Antibody Fv design against a Paenibacillus carrier domain-containing protein

The target was a carrier domain-containing protein from Paenibacillus: MNREEIERKVTAIVAQLLGTPDVERSVRLLGPQGVLDSVTVVRLIVWLEQEFQTTFDEEDLLIESLSSVDHIVRFIEERVSLPHGADSGRNN

The starting Fv, numbered sequentially along each chain: VH: EVKLVESGGGLVKPGGSLKLSCTASGITLSDNEISWVRQIPEKRLEWVASILTDDVTYYPDSVKGRFTISRDNVRNILYLQMSSLRSEDTALYYCARLGSEDYWGQGTLVTVSS VL: DIVMTQAAFSNPVTLGTSASISCRSTKSLQLGEGYSALYWYLQKPGQSPQLLIYQFSNRFSGVPDRFSSSGSGTDFTLRISRVEAEDVGVYYCAQDLTPLWTFGGGTKLEIK

This is the structural model for those sequences.
Amino acid sequence: MNREEIERKVTAIVAQLLGTPDVERSVRLLGPQGVLDSVTVVRLIVWLEQEFQTTFDEEDLLIESLSSVDHIVRFIEERVSLPHGADSGRNN
Amino acid sequence: EVKLVESGGGLVKPGGSLKLSCTASGITLSDNEISWVRQIPEKRLEWVASILTDDVTYYPDSVKGRFTISRDNVRNILYLQMSSLRSEDTALYYCARLGSEDYWGQGTLVTVSS
Amino acid sequence: DIVMTQAAFSNPVTLGTSASISCRSTKSLQLGEGYSALYWYLQKPGQSPQLLIYQFSNRFSGVPDRFSSSGSGTDFTLRISRVEAEDVGVYYCAQDLTPLWTFGGGTKLEIK
């Protein structure tokens, strides 16, 4: 999966959860100045995990890598470019 | 007023193909998540496809690889292309806006029978 | 897969009394305190489904306050106080915790 496809999917998920088609990639989503409330943050994480067949640790949530669409895209790009084992999270 | 009207249902043989349409007015399909939901003759509801912005799509395992949701944003029409149809695909097919909104069409009947 | 389970029939109710319809999910739908990815729909005879409650506790526009939702996690109840004849139909729970929606099998509410 290339970066453009990751970006398209992340943007679509965030747009759906915010209820708007217009999502700027640099808008802060998480943290004290983030636009998402806590319920919507949980939904975002679950939808990203489903879409990209990955799991976010508590440490992932504490870092800035999930704080905007741009950061999420970079974070996912790094994860999908790494080999992963034959555990329960295997992609189809 | 939002209006969704399905069409394209009919009788088809197992293994055949059929394309459903949903004509939308009062809602811009490119700005919204839109879904297909079918109702099996025993009145069970089953979600079968959704399309989000930028044509991001989702399917349950029961139809993945056989059904394709798409839309024509210029004409504001939603489609469901069904292939490799089976008898268990026999249902009334609704297009719908699910979640915190409530828009449903009247449904179009698909019958898969030899 | 998140499976939503409902009994096919509720006990028949007398007009003006209360009814309860139960729904269970195979995975927690909880999004936060007092919030779950749970929906209730009503399908009246001969009609398309209509939304009653979204995201656990929000009544959709035009839905009377005699409809309420309770529960948490995996167990949910739709309560209908002062049942009216127009409430006859099949009630479905549904979830969108992930983008992959699932519906319960439906519970038919009957007036005795």

All structures and binding effects were predicted by computation, and none was measured in an experiment.

The first candidate had tyrosine in place of heavy Asp54, a CDR-H2 residue that lay against target Arg8 and made a backbone hydrogen bond to it. Predicted binding was much stronger, and this became the working design. The tyrosine kept both contacts, spread over target Thr11 and Ala12, and hydrogen-bonded to the backbone of target Pro21. Its ring probably covered helix surface that aspartate was too short to reach.

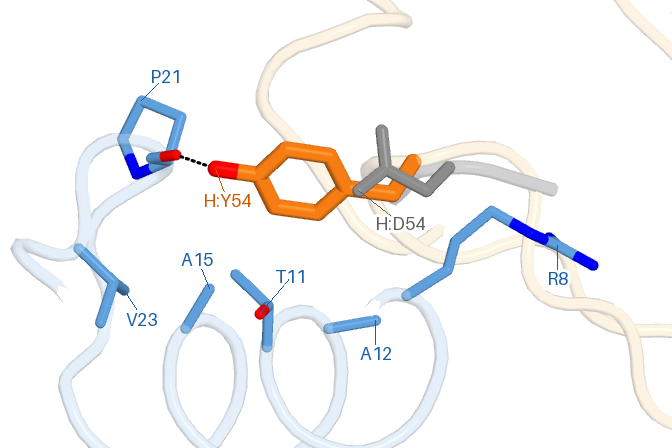
Tyrosine (orange) in place of heavy Asp54 (gray), with target residues in blue, including Arg8, Thr11, Ala12 and Pro21. These views use one predicted model apiece and draw its polar contacts as dashes; the text follows the consensus of the predictions, so the two can differ.

Next came serine in place of heavy Tyr54, the residue spanning target Arg8, Thr11, Ala12 and Pro21. The change was predicted to impair binding severely, so tyrosine stayed. No reliable bound arrangement emerged, leaving no contacts to inspect. Presumably a hydroxyl alone could not substitute for the reach and surface of the ring.

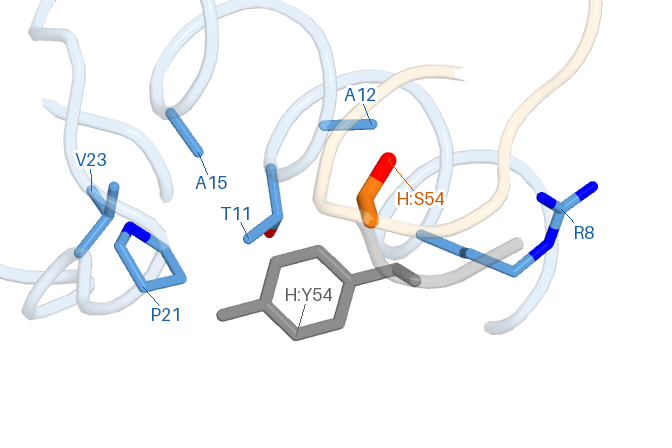
Serine in place of heavy Tyr54, with target Arg8, Thr11, Ala12 and Pro21.

The third candidate combined aspartate in place of light Tyr35, which rested on target Val39, with phenylalanine in place of light Leu97, which touched target Val46 and made a backbone hydrogen bond to target Trp47. The pair was predicted to improve binding and joined the working design. Both new residues kept the old contacts, while light Tyr39 and light Gln55 gained hydrogen bonds to target Arg43. Fuller coverage of the valine or a negative charge near the arginine may have helped, but the two effects were not separated.

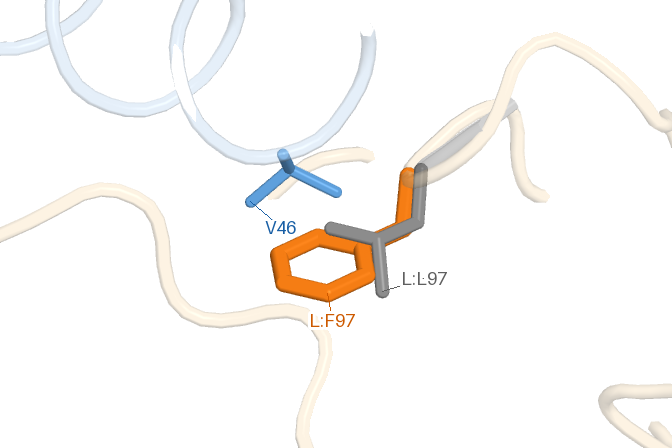
Phenylalanine in place of light Leu97, with target Val46.

Glutamine in place of light Leu31 was then tried with leucine in place of light Thr98. The old leucine sat against target Val39 and Arg43, and the threonine against target Gln50. Predicted binding was far weaker, and neither change was kept. Those contacts persisted, and the glutamine added a hydrogen bond to target Arg43, but light Tyr39 and Gln55 lost theirs, and heavy Tyr58 no longer rested on target Glu51. A polar amide may have been a poor exchange for a hydrophobic side chain beside the valine.

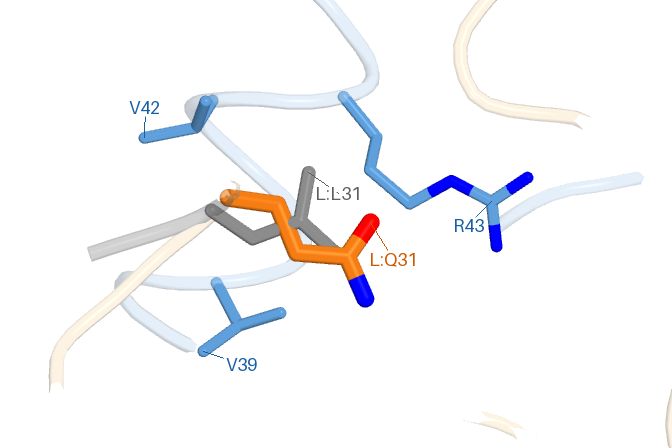
Glutamine in place of light Leu31, with target Val39, Val42 and Arg43.

Another candidate put tyrosine in place of light Leu31, beside target Val39 and Arg43, and asparagine in place of light Leu100, which only grazed target Gln50. It was predicted to impair binding and was set aside. The tyrosine also reached target Val42, and the asparagine stayed peripheral. Light Tyr39 and Gln55 again lost their bonds to target Arg43, while heavy Tyr54 switched its hydrogen bond from target Pro21 to Asp22. The larger ring may have disturbed the fit around the arginine.

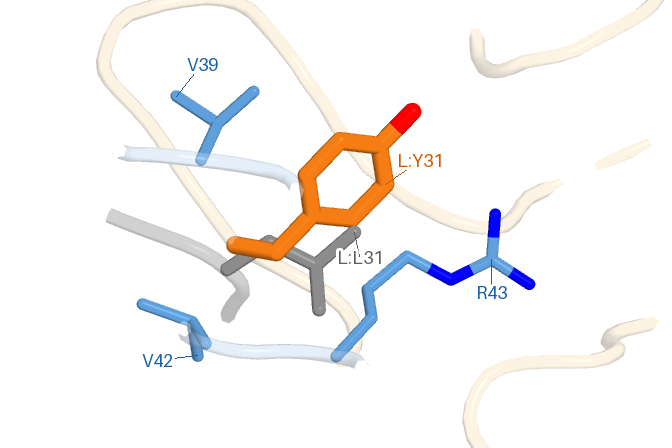
Tyrosine in place of light Leu31, with target Val39, Val42 and Arg43.

The sixth candidate had tryptophan in place of light Tyr39, a hydrogen-bond partner of target Arg43, and leucine back in place of light Phe97, which contacted target Val46 and Trp47. With predicted binding weaker, the working design stood. The tryptophan scarcely met the arginine, whereas the leucine kept the same partners as phenylalanine. The cost could have come from the missing bond, the bulky indole or the smaller side chain on the valine.

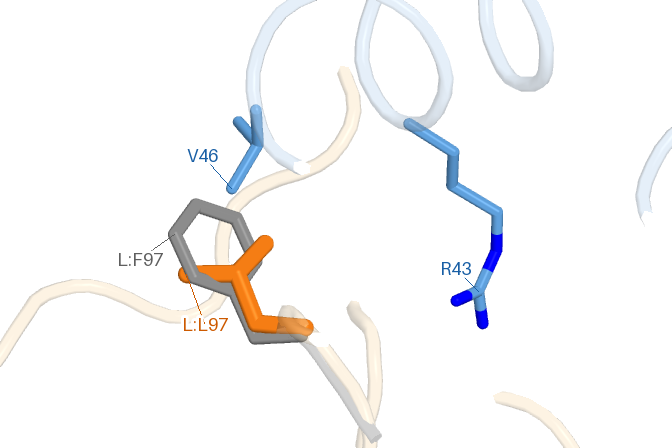
Leucine in place of light Phe97, with target Arg43 and Val46.

Phenylalanine in place of light Gln30 came next, together with glutamine in place of light Asp96. The old glutamine just brushed target Val42, while the aspartate formed a salt bridge and a backbone hydrogen bond with target Arg43. Predicted binding was stronger, and both changes were carried forward. Light Gln96 gave up those bonds and lay against target Trp47, light Phe30 remained marginal, and light Glu33 came to rest on target Val39. A salt bridge pays a price for shedding water, so the new contacts may have been worth more, although neither change was tested alone.

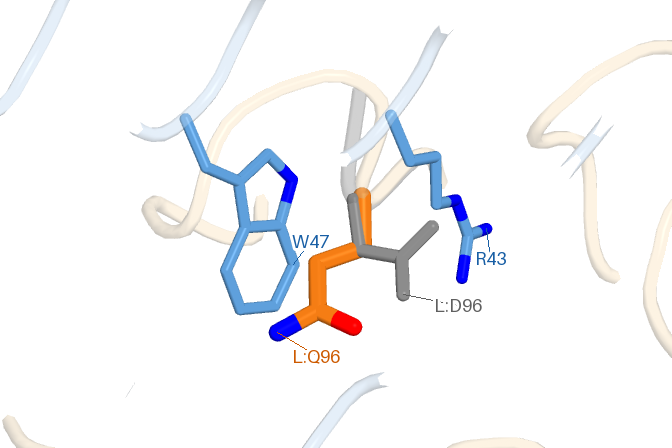
Glutamine in place of light Asp96, with target Arg43 and Trp47.

The eighth candidate carried histidine in place of heavy Glu33, which touched and hydrogen-bonded to target Gln16, and phenylalanine in place of heavy Thr53, which leaned on target Pro21. Together they were predicted to impair binding and were dropped. Histidine preserved the glutamate's contacts, and phenylalanine reached target Ala15, Gln16, Thr20 and Pro21. However, heavy Asp31 came away from target Pro21 and heavy Leu52 from target Ala12, suggesting that the ring gained its contacts at its neighbours' expense.

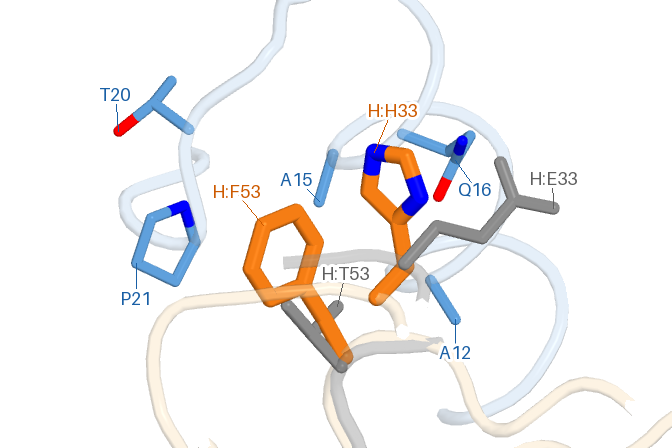
Phenylalanine in place of heavy Thr53 and histidine in place of heavy Glu33, with target Ala12, Ala15, Gln16, Thr20 and Pro21.

Tryptophan in place of light Asp35, which touched target Val39, was paired with isoleucine in place of light Thr98, then at the fringe of target Val46, Trp47 and Gln50. The result was weaker predicted binding, and the pair was not adopted. Tryptophan covered target Val39 and Arg43, and isoleucine settled on target Gln50. Meanwhile light Glu33 left the valine and light Tyr39 lost its bond to the arginine, possibly because the indole crowded that site.

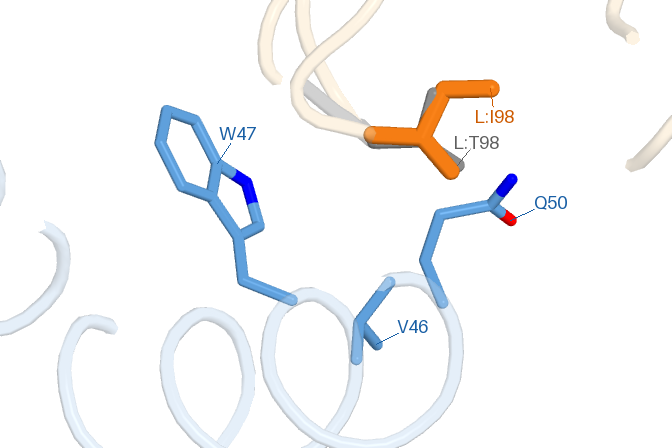
Isoleucine in place of light Thr98, with target Val46, Trp47 and Gln50.

The tenth candidate put methionine in place of light Asp35, next to target Val39, and asparagine in place of light Leu100, which skimmed target Gln50. Predicted binding was essentially unchanged, and the working design was retained. Each new residue matched its predecessor's contact, though heavy Val56 slipped off target Arg8 and light Pro99 off target Gln50. Unless the changes offset each other, neither the aspartate's charge nor the peripheral leucine was essential.

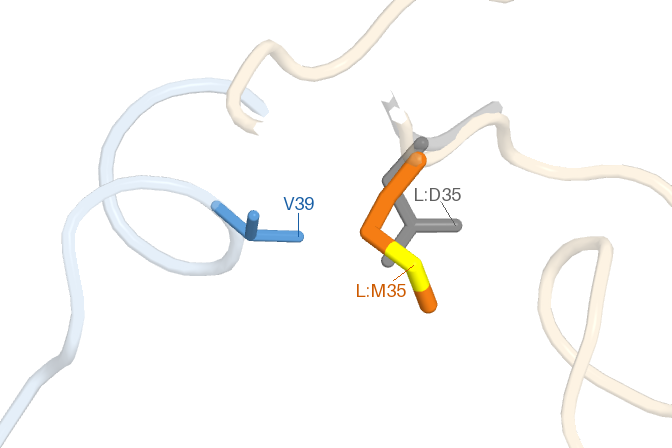
Methionine in place of light Asp35, with target Val39.

Two CDR-L1 changes followed: phenylalanine in place of light Leu31, which by then touched target Val39, Val42 and Arg43, and leucine in place of light Asp35, on target Val39. This combination was predicted to impair binding and went no further. The ring contacted target Val42, Arg43 and Val46, the new leucine met target Val39 and Arg43, and light Thr98 reached target Gln50. Light Glu33 lost target Val39, and light Tyr39 lost its bond to the arginine. Added bulk again seemed to rearrange a site that was already well filled.

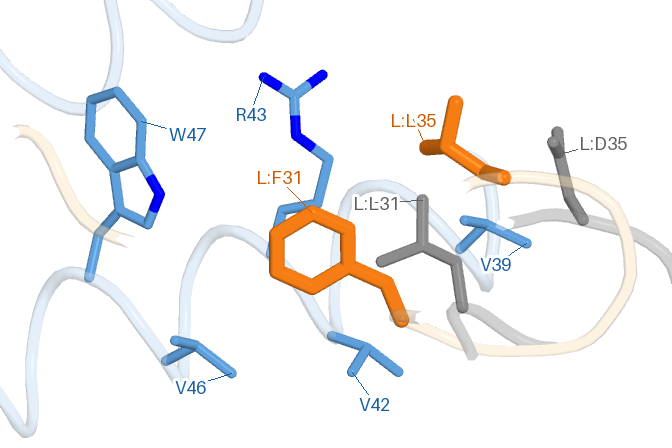
Phenylalanine in place of light Leu31 and leucine in place of light Asp35, with target Val39, Val42, Arg43 and Val46.

The twelfth candidate had aspartate in place of heavy Glu33, the hydrogen-bond partner of target Gln16, and arginine in place of heavy Tyr54, which bridged the target's Arg8 helix and Pro21. Predicted binding was much weaker, and both were discarded. The Fv adopted a different pose, with the aspartate holding no stable contact and the arginine lying on target Trp47 and hydrogen-bonding to target Gln50. Shortening the acid and replacing the ring with a positive charge near target Arg8 plausibly undermined the original placement.

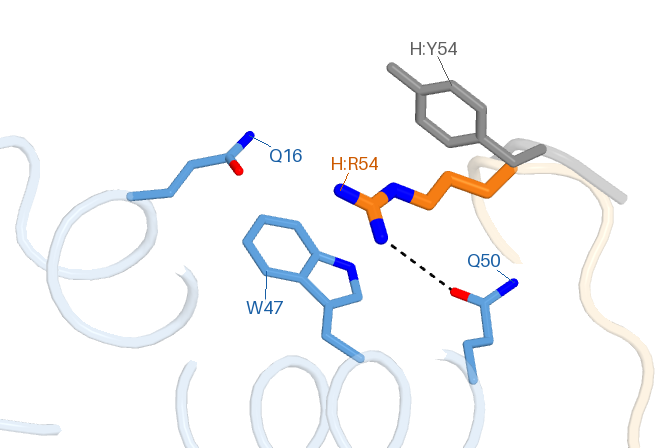
Arginine in place of heavy Tyr54, with the old binder overlaid on the new pose and target Gln16, Trp47 and Gln50 drawn.

Threonine in place of heavy Leu52, which covered target Ala12 and Gln16, was combined with glutamine in place of light Leu31, which sat among target Val39, Val42 and Arg43. These changes were predicted to impair binding, so both leucines remained. Threonine hardly reached the alanine, and glutamine had no lasting contact. Heavy Tyr54 and Val56 stopped lying against target Arg8, and light Glu33 traded target Val39 for a backbone hydrogen bond to target Ser38. New contacts from heavy Tyr54 to target Ala15 and light Ala37 to target Arg43 apparently did not repay the lost hydrophobic surface.

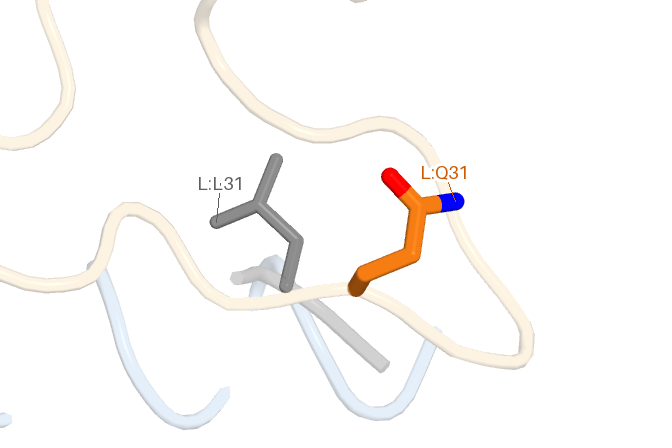
Glutamine in place of light Leu31, with the old binder overlaid on the new pose and no target residue near enough to draw.

The next candidate had proline in place of heavy Val56, which lay along target Arg8, Lys9 and Ala12. Predicted binding weakened, and valine was kept. Proline held the lysine and alanine but not target Arg8, which also lost its side-chain contact with heavy Tyr54 and its backbone hydrogen bond from heavy Asp55. Light Thr98 gained contact with target Gln50. Proline's constrained backbone probably reshaped the CDR-H2 turn around the arginine.

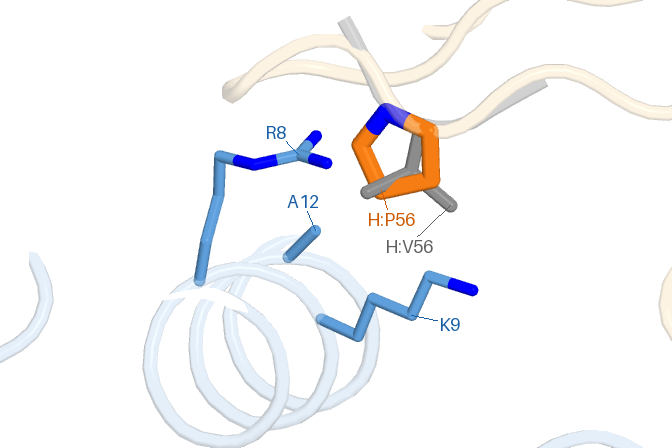
Proline in place of heavy Val56, with target Arg8, Lys9 and Ala12.

Leucine was then tried in place of light Tyr39, which hydrogen-bonded to target Arg43. Predicted binding stayed about level, and the working design kept its tyrosine. Leucine made no consistent target contact, so the bond appeared dispensable. Its loss was therefore unlikely, by itself, to explain the earlier candidates that broke it.

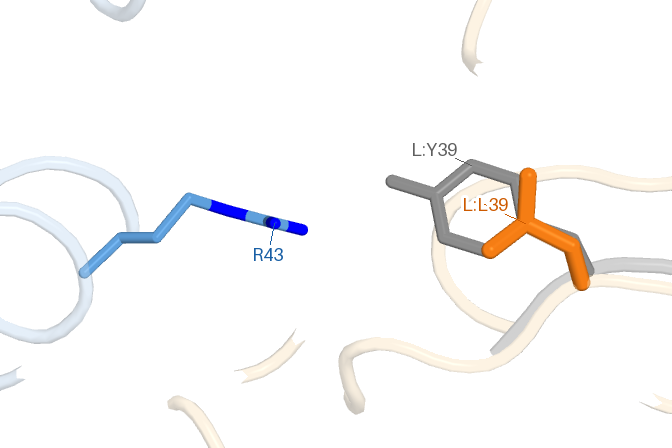
Leucine in place of light Tyr39, with target Arg43.

The sixteenth candidate had phenylalanine in place of heavy Tyr58, which touched and hydrogen-bonded to target Glu51. It made little difference to predicted binding and was not taken up. The ring rested on target Trp47 instead, heavy Tyr54 moved its hydrogen bond from target Pro21 to Asp22, and light Glu33 left target Val39. Either the hydroxyl contributed little or the aromatic contact made up for it.

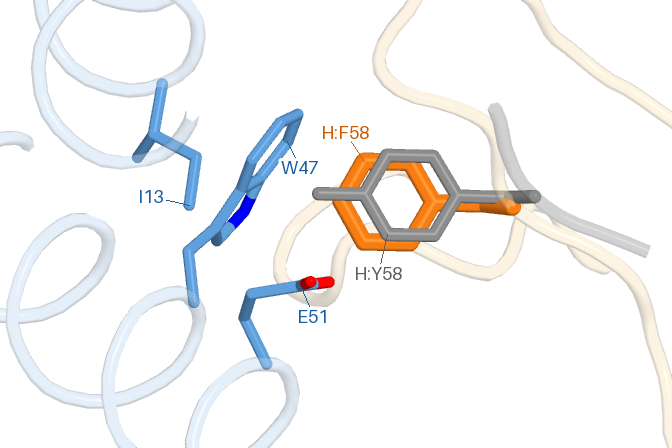
Phenylalanine in place of heavy Tyr58, with target Ile13, Trp47 and Glu51.

The best design overall was the seventh candidate, with far stronger predicted binding than the start and a confidently modelled interface. It carried tyrosine in place of heavy Asp54 and, on the light chain, phenylalanine in place of Gln30, aspartate in place of Tyr35, glutamine in place of Asp96 and phenylalanine in place of Leu97.

Its sequence: VH: EVKLVESGGGLVKPGGSLKLSCTASGITLSDNEISWVRQIPEKRLEWVASILTYDVTYYPDSVKGRFTISRDNVRNILYLQMSSLRSEDTALYYCARLGSEDYWGQGTLVTVSS VL: DIVMTQAAFSNPVTLGTSASISCRSTKSLFLGEGDSALYWYLQKPGQSPQLLIYQFSNRFSGVPDRFSSSGSGTDFTLRISRVEAEDVGVYYCAQQFTPLWTFGGGTKLEIK

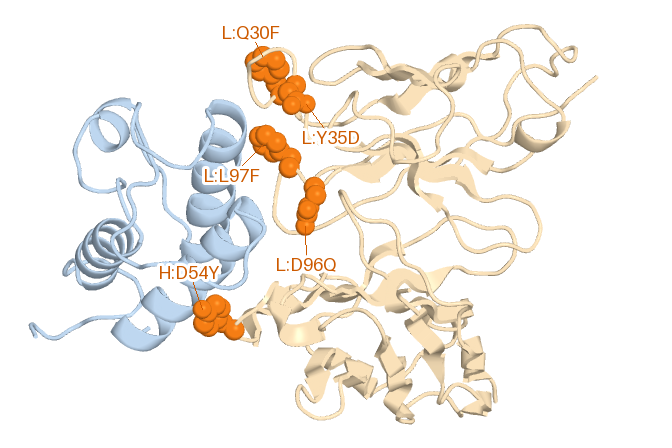
The whole final complex, with the target pale blue, the binder pale orange and side chains that differ from the start as orange spheres.

On the heavy chain, the predictions most clearly favored tyrosine at position 54, covering target Arg8, Thr11 and Ala12 and reaching Pro21. It was the only change shown to help on its own. Around it they favored leucine at 52, a compact threonine at 53 and glutamate at 33 facing target Gln16, all judged from paired changes, and valine over proline at 56. Either tyrosine or phenylalanine served at 58.

On the light chain, facing the target helix from Val39 to Gln50, they favored leucine at 31, glutamine at 96 against target Trp47 and phenylalanine at 97 against target Val46, with aspartate or methionine at 35. These preferences also rested on paired changes, and the share of light Phe30 remained unknown. Neither the salt bridge to target Arg43 nor its hydrogen bond from light Tyr39 was required. The predictions argued against small or charged residues at heavy 54, glutamine or aromatic rings at light 31, and extra bulk at heavy 53 or light 35, where new contacts came with the loss of neighbouring ones.